Swapping residues in an antibody Fv against a PIN domain protein

The target is a predicted nucleic acid-binding protein with a PIN domain, from Alphaproteobacteria: MRVILDTNVFVGAGFNRGSASARLLEAAREGRLTIVWSDATRRETRAVLTRIPRLKWEDVEALFRDEGRVEAEVWPDADFVTDPQDRKFAALSMGAGVPVVSSDDDLLSHSDRLDVVKPSEFLRQVEIPAD

The starting Fv, with VH and VL each numbered sequentially: VH: QVQLQQSGAELARPGASVKLSCKASGYTFADYFMNWVKQRTGQGLEWIGEIYPYSGYKYYNEKFKGKATLTADKSSSTAYMQLSSLTSEDSAVYFCTRDLTPPEEPPATFAYWGQGTLVTVSA VL: QAVVTQESALTTSPGETVTLTCRSSTGAVTTDDYANWVQEKPDHLFTGLIGGTSKRIPGVPARFSGSLIGDKAALTITGAQTEDEAIYFCALRHGIHSVFGGGTKLTVL

The two are predicted to dock like this:
């Protein structure tokens, strides 16, 4: 199962190890999820975690595996997302055909055009057998 | 040499909006977080929020969410802050200030400061 | 909400060592709070001094140092000079949020 996690999923997981976000990272560590990322999304996540004193980039770095890497370019289909902060995740999702997990109201407001879901909603998909 | 040049003073009426600018030079603009800070006379300093120009990532102090909008233009090395629905409580001097350390390092914040922009909101 | 508390005013003399402190309402200040120190001189002239508890900003005189003392962040001026008369703010980082103290007015007589 492949998924894009926005930066705040990693932040939320670091602050609350019992959260849906934290359980998604555990699933990724166990190989049940492949995190899909680009150089832009990885660089942002590293920058944000490094500046939060009680969080460590090193705790999640290994989850950014080579098999999850996508060479993302600007994707015109994502231009409807006007905020550059969110556009890169939308572009990655549409280009890779993979859902985005986010609690960001701006990303979630585009759910009519973007495969975007909250952490708790996606966690249910991971914990419920697809068969 | 790091320099942050802010736009000139603003005089506005209640309910209007203003957009302040902070032009950076002497470093790679995209590589460092930029912060915005408010100073009212006798009120001390308040952190408004931060922006990472490389990715457009931004975070706001809850008090300023909906009041302030942070943007960055990498091509002009300029950070912006728009203040909306102005009231007399928005009358203050506003500063942009850059981190010392790049994002790969533990943060050392508020290192380099612009000269400030005075915003006056009068009825 | 977290409150950051500083001395409102301190007086020192040229050549003396003075220490300004910065306390958090949420508990002891640690290196995880990334204490920052900023100087304000007349006409809103702000200069960063110390970041990340103890890291001196380039160009800041060596007499300025940052540390933790007990449960507080501290800015120490070793051999104060008359031009050090200013207002000094600390800021602590509580998670993603930065919170400024009320500032300390340092008088050098």

Every structure and every effect on binding here is a computer prediction, not a measurement.

Mutant 1. The swap is VH Y57K, in CDR-H2, where the parent's tyrosine packs against Glu44, Val48 and Gln85 of the target. The Y57K variant is predicted to bind far worse, and the parent stays. No reliable binding pose emerges. Lysine might seem a good partner for Glu44, but a thin, charged chain probably cannot replace the broad nonpolar surface that the ring lays on Val48.

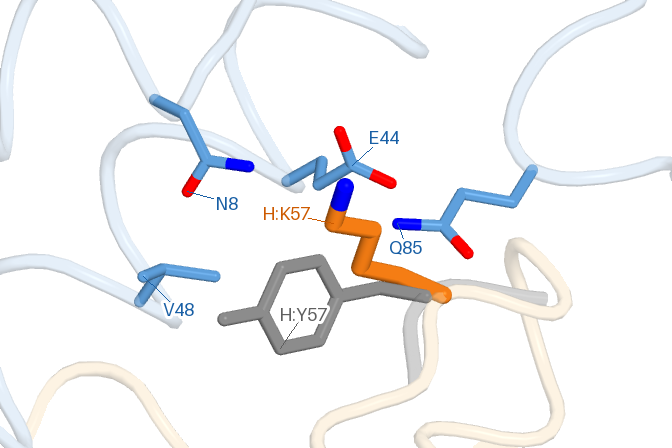
VH Y57K, overlaid on the parent's pose near target Asn8, Glu44, Val48 and Gln85, with the old side chain gray, the new one orange and target residues blue. Dashes in these pictures mark polar contacts in a single prediction; only those that persist from model to model count as bonds in the text.

Mutant 2. VH Y54Q in CDR-H2 comes with VH E104H in CDR-H3. Tyr54 rests on target Ala40 and Arg43, and Glu104 lies against target Arg46. Predicted binding after these swaps is much weaker than the parent's, so both are dropped. The complex cannot be modelled with confidence. Losing a ring over the target helix or an acid beside an arginine could each be costly, and this pair cannot tell us which.

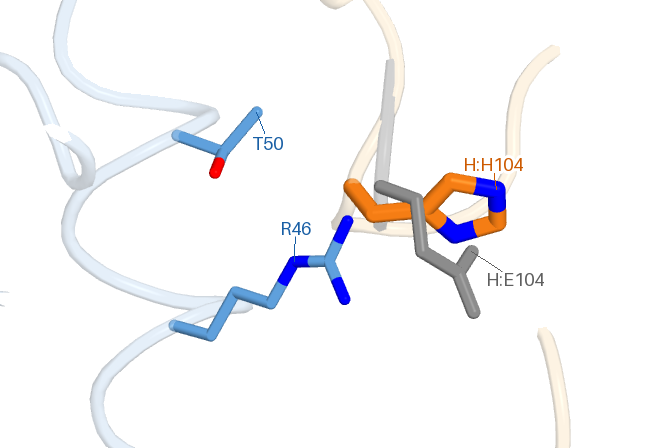
VH E104H, overlaid on the parent's pose near target Arg46 and Thr50.

Mutant 3. VH S55Y replaces a CDR-H2 serine that hydrogen bonds to target Glu44 and packs against both Glu44 and Lys88. Carrying S55Y, the Fv is expected to be a far weaker binder than the parent, which is kept. Its placement on the target becomes uncertain. Tyrosine also has a hydroxyl, but holds it much farther from the backbone, so it probably misses Glu44 and crowds a site suited to a small residue.

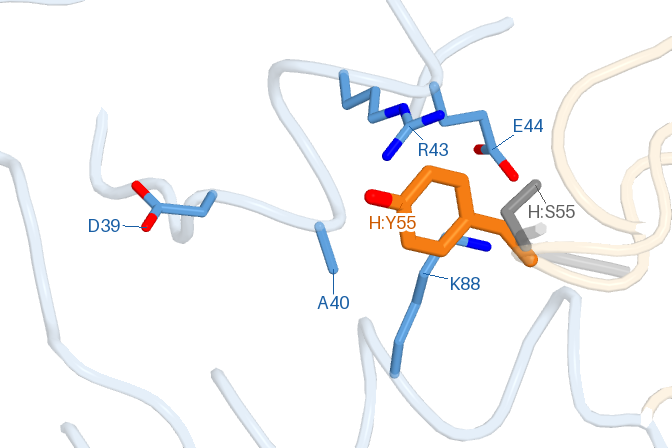
VH S55Y, overlaid on the parent's pose near target Ala40, Arg43, Glu44 and Lys88.

Mutant 4. VH Y57N puts a short amide in place of the ring that covers target Glu44, Val48 and Gln85. The variant is computed to bind far worse and is set aside. There is no trustworthy pose to inspect. Asparagine is uncharged, so the trouble with lysine was probably more than its charge: neither offers much nonpolar bulk to Val48.

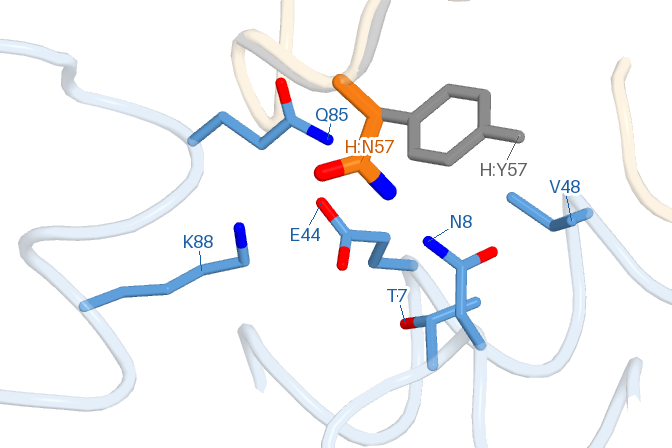
VH Y57N, overlaid on the parent's pose near target Glu44, Val48, Gln85 and Lys88.

Mutant 5. VH S55P changes the serine that sits against target Glu44 and Lys88. Modelled binding after S55P falls well below the parent's, and the serine stays. The prediction settles on no convincing arrangement. Proline is compact, but it cannot donate a hydrogen bond to Glu44 and it constrains the loop's backbone. Small size alone does not seem to be enough here.

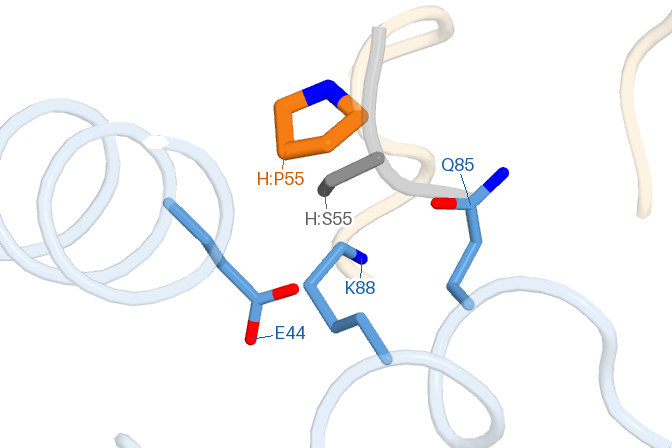
VH S55P near target Glu44, Gln85 and Lys88.

Mutant 6. VH Y52F and VH S55D both fall in CDR-H2. Tyr52 hydrogen bonds to target Arg43 and packs on Ala47, while Ser55 bonds to target Glu44. With these swaps the Fv is predicted to be a much weaker binder, and neither is kept. No dependable pose is found. Phenylalanine lacks tyrosine's hydroxyl, and aspartate would bring a negative charge up to Glu44. Either might explain the loss.

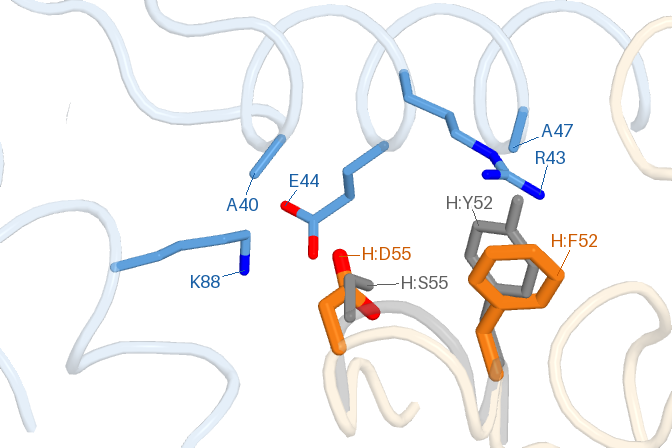
VH S55D and Y52F, overlaid on the parent's pose near target Arg43, Glu44, Ala47 and Lys88.

Mutant 7. VL Y34E alters a CDR-L1 tyrosine that packs on Pro53, in a target loop. The variant is predicted to bind about equally well, and the parent is retained. Glutamate still touches Pro53, while VH Ser55 loses its packing on target Lys88. The contact with the proline apparently does not require a ring, and the new charge brings no evident benefit.

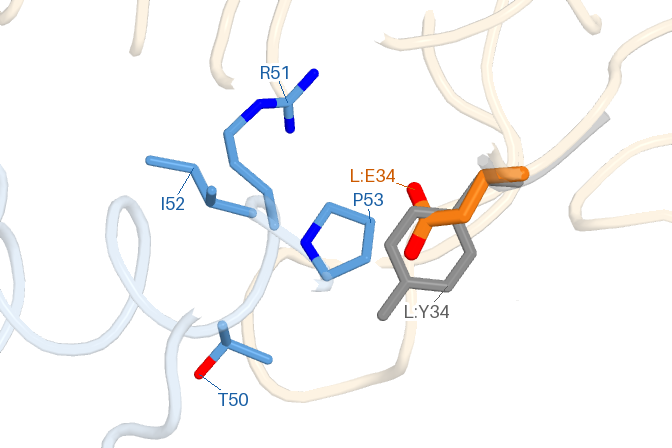
VL Y34E near target Thr50, Arg51, Ile52 and Pro53.

Mutant 8. VH Y52S is paired with VL Y34N. The first tyrosine meets target Arg43 and Ala47, the second target Pro53. Computed binding after the two swaps is far worse than the parent's, and both are discarded. The Fv has no well-defined position on the target. Since VL position 34 has already tolerated glutamate, suspicion falls on Y52S, whose short side chain may reach neither Arg43 nor Ala47, though the swap is not tested alone.

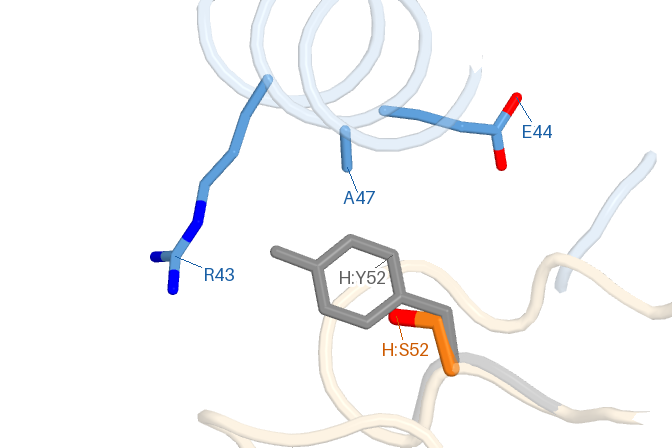
VH Y52S, overlaid on the parent's pose near target Arg43, Glu44 and Ala47.

Mutant 9. VH S55K comes with VH D99W. Ser55 bonds to target Glu44 beside Lys88, and Asp99 in CDR-H3 forms a salt bridge with target Arg51. Carrying both, the Fv is expected to bind much more weakly than the parent, which stands. The modelled complex is too uncertain to read. Tryptophan cannot supply the salt bridge, and lysine brings length and positive charge close to Lys88, so both are plausible causes.

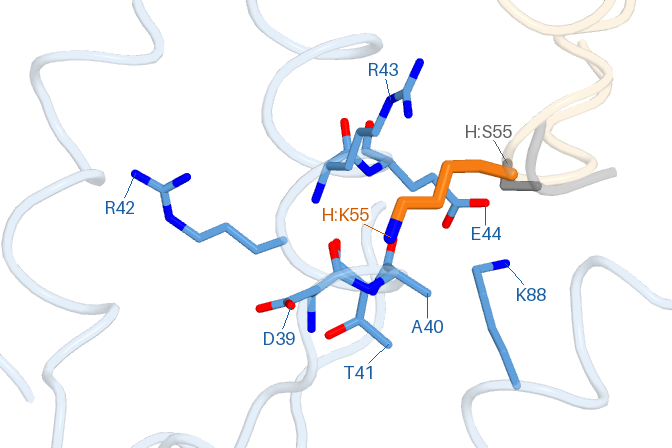
VH S55K, overlaid on the parent's pose near target Ala40, Arg43, Glu44 and Lys88.

Mutant 10. VH P106G changes a CDR-H3 proline that only grazes target Thr50. The P106G variant is predicted to bind better and becomes the parent. Glycine likewise makes only marginal contact with Thr50. Elsewhere, VH Pro103 gains packing on target Arg51, while VH Glu50 stops packing on Arg51 and VH Ser55 on Lys88. These mixed changes do not clearly explain the gain, but removing a rigid proline may let the loop settle more comfortably.

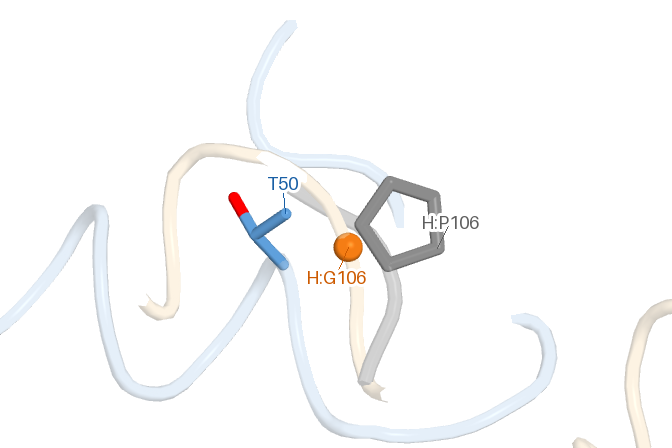
VH P106G near target Thr50.

Mutant 11. VH F33G removes a CDR-H1 ring that, in the new parent, packs on target Arg51. Predicted binding after F33G is far below the parent's, so phenylalanine stays. No credible pose remains. An arginine has a nonpolar stem and a flat charged tip, both of which can lie against a ring. Glycine probably leaves a gap there and may also loosen the loop.

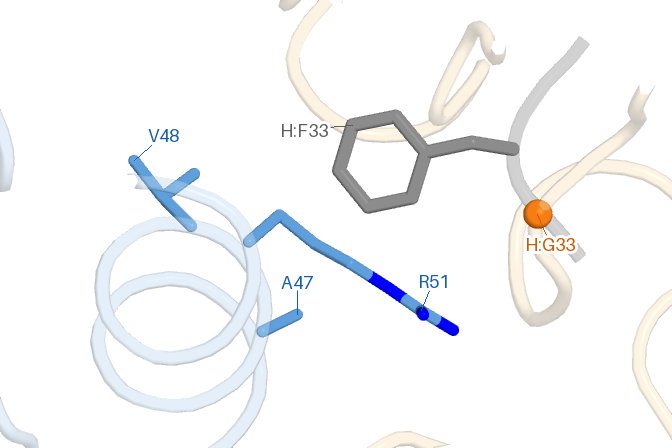
VH F33G near target Ala47, Val48 and Arg51.

Mutant 12. VH D31G in CDR-H1 is combined with VH P107E in CDR-H3. Asp31 forms a salt bridge with target Arg43, and Pro107 packs on target Arg51. With this pair the Fv is computed to be a far weaker binder, and the parent is unchanged. Gly31 hardly reaches Arg43, Glu107 finds no consistent partner, and VH Tyr54 comes off target Ala40. A salt bridge is given up and the added acid makes no replacement, which probably matters, although the two effects cannot be separated.

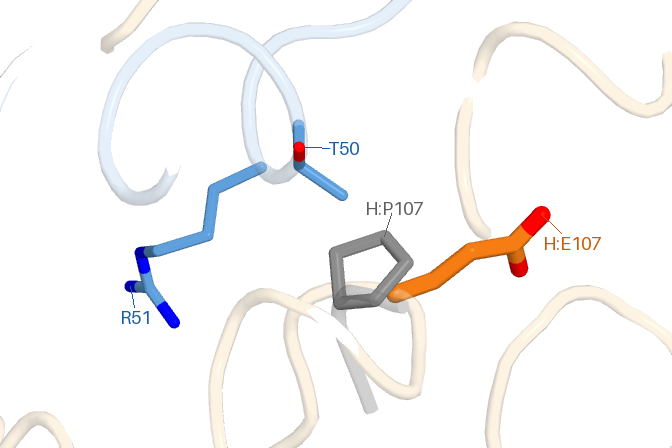
VH P107E near target Thr50 and Arg51.

Mutant 13. VH Y57N is now made on the parent containing P106G, where Tyr57 touches target Thr7 as well as Glu44, Val48 and Gln85. The variant is predicted to bind far worse and is not kept. As before, it lacks a reliable pose. The change in CDR-H3 does not appear to relieve the need for nonpolar bulk in CDR-H2.

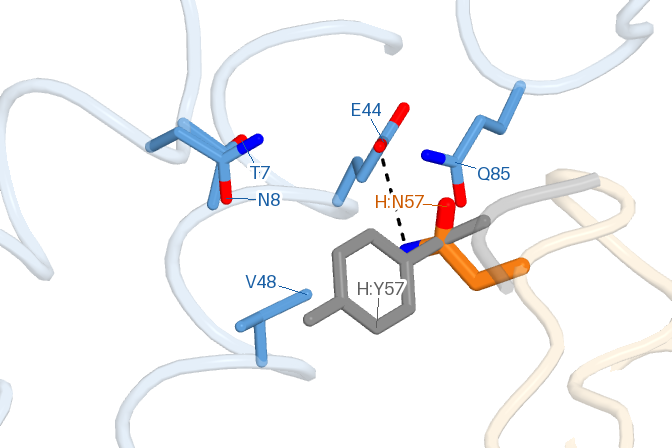
VH Y57N near target Thr7, Glu44, Val48 and Gln85.

Mutant 14. VH Y57I comes with VL R93E in CDR-L3. Tyr57 covers target Thr7, Glu44, Val48 and Gln85, while Arg93 packs on target Pro53 and sits near the like charge of Arg51. Modelled binding is on par with that of the parent, which is retained. Isoleucine keeps all of tyrosine's partners except Gln85, and Glu93 still touches Pro53. VH Tyr59 gains a hydrogen bond to target Asn8 and packs on Asn8 and Val48, while VH Ser55 loses a backbone hydrogen bond to Lys88 and VL Ile96 leaves Val11. Isoleucine's hydrocarbon may stand in for the ring, but relief of charge repulsion by R93E could also be masking a cost.

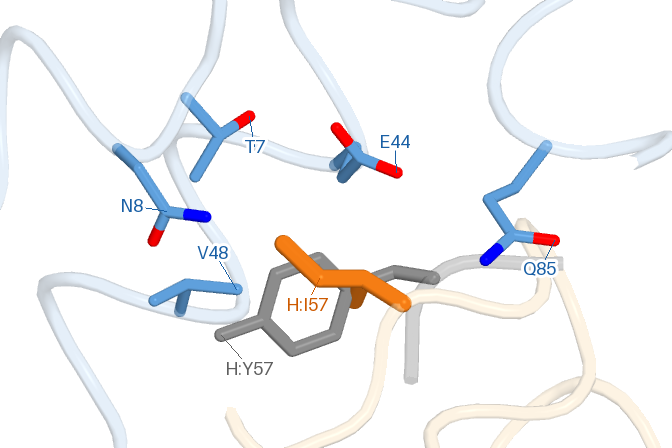
VH Y57I near target Thr7, Asn8, Glu44, Val48 and Gln85.

Mutant 15. VH Y57T replaces the same tyrosine over target Thr7, Glu44, Val48 and Gln85, with no second swap. Carrying Y57T, the Fv is expected to be a much weaker binder, so the parent stays. Its pose cannot be established. Threonine branches like isoleucine but is shorter and more polar. Taken with lysine and asparagine, it suggests that this position depends on a sizeable hydrophobic surface.

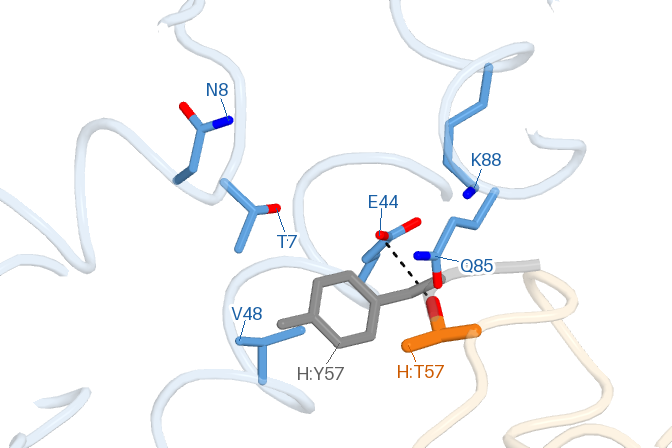
VH Y57T near target Thr7, Glu44, Val48 and Gln85.

Mutant 16. VL Y34N, made alone this time, changes the tyrosine on target Pro53. The variant is predicted to bind about as well as the parent and is not carried forward. Asparagine preserves the contact with Pro53, as glutamate did. This strengthens the inference that VH Y52S caused the loss in mutant 8, although the parent has since changed.

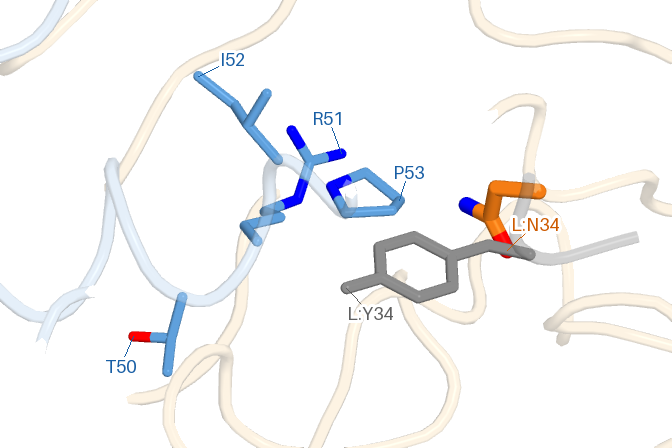
VL Y34N near target Thr50, Arg51, Ile52 and Pro53.

Mutant 17. VL Y34W is paired with VL I57L in CDR-L2. Tyr34 touches only target Pro53, and Ile57 has no lasting contact with the target. Predicted binding after these swaps is better than the parent's, and both are adopted. Tryptophan spreads across target Arg51, Ile52 and Pro53, while Leu57 makes no regular contact. VH Phe33 gains packing on target Ala47 and VH Ser55 on Lys88, whereas VH Tyr57 leaves Thr7, VH Pro107 leaves Arg51 and VL Ile96 leaves Val11. The larger ring is the likelier cause, since it covers surface that tyrosine, glutamate and asparagine do not, but a contribution from I57L cannot be excluded.

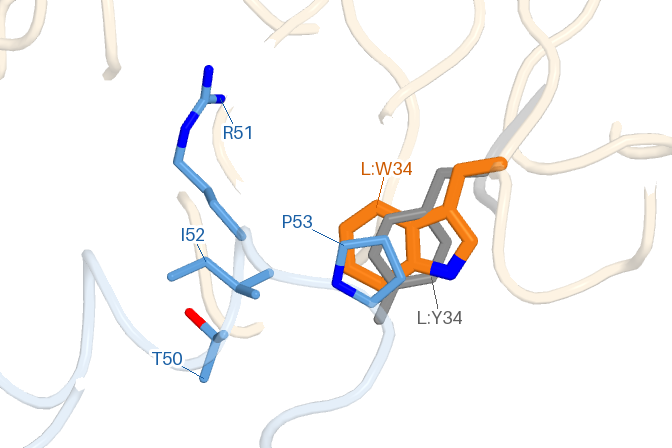
VL Y34W near target Thr50, Arg51, Ile52 and Pro53.

The best design carries VH P106G, VL Y34W and VL I57L, has a confidently modelled interface, and is predicted to bind far better than the starting Fv: VH: QVQLQQSGAELARPGASVKLSCKASGYTFADYFMNWVKQRTGQGLEWIGEIYPYSGYKYYNEKFKGKATLTADKSSSTAYMQLSSLTSEDSAVYFCTRDLTPPEEGPATFAYWGQGTLVTVSA VL: QAVVTQESALTTSPGETVTLTCRSSTGAVTTDDWANWVQEKPDHLFTGLIGGTSKRLPGVPARFSGSLIGDKAALTITGAQTEDEAIYFCALRHGIHSVFGGGTKLTVL

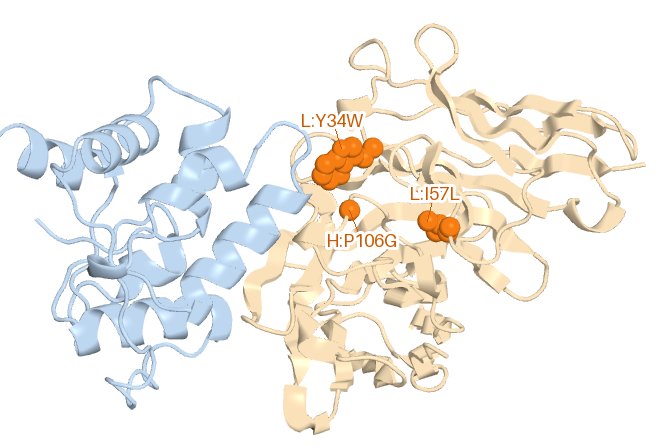
The whole final complex, with the target pale blue, the Fv pale orange and side chains that differ from the start shown as orange spheres.

For this target, the predictions favor meeting its arginines with both acids and rings. Target Arg51 forms salt bridges with VH Glu50 and Asp99, and is covered by VH Phe33, VH Pro103 and VL Trp34. Target Arg43 is held by VH Asp31, Tyr52 and Tyr54. Around these, VH Glu104 lies on target Arg46, VL Asp32 pairs with target Arg54, and VH Lys58 pairs with target Asp83. Of these positions, VH 33 has the clearest evidence for needing its side chain, since the other VH residues were changed only in pairs or not at all.

Over target Glu44 and Val48, the predictions favor a small hydrogen bond donor at VH 55 and a large hydrophobic side chain at VH 57: serine and tyrosine, with isoleucine a possible alternative to the latter. They argue against bulk or proline at VH 55, short polar residues or lysine at VH 57, glycine at VH 33, and probably removing the acids that face the arginines. The room for predicted improvement lies at more lightly engaged positions, with glycine at VH 106 and, most likely, a broad aromatic ring at VL 34 across the target's Arg51, Ile52 and Pro53.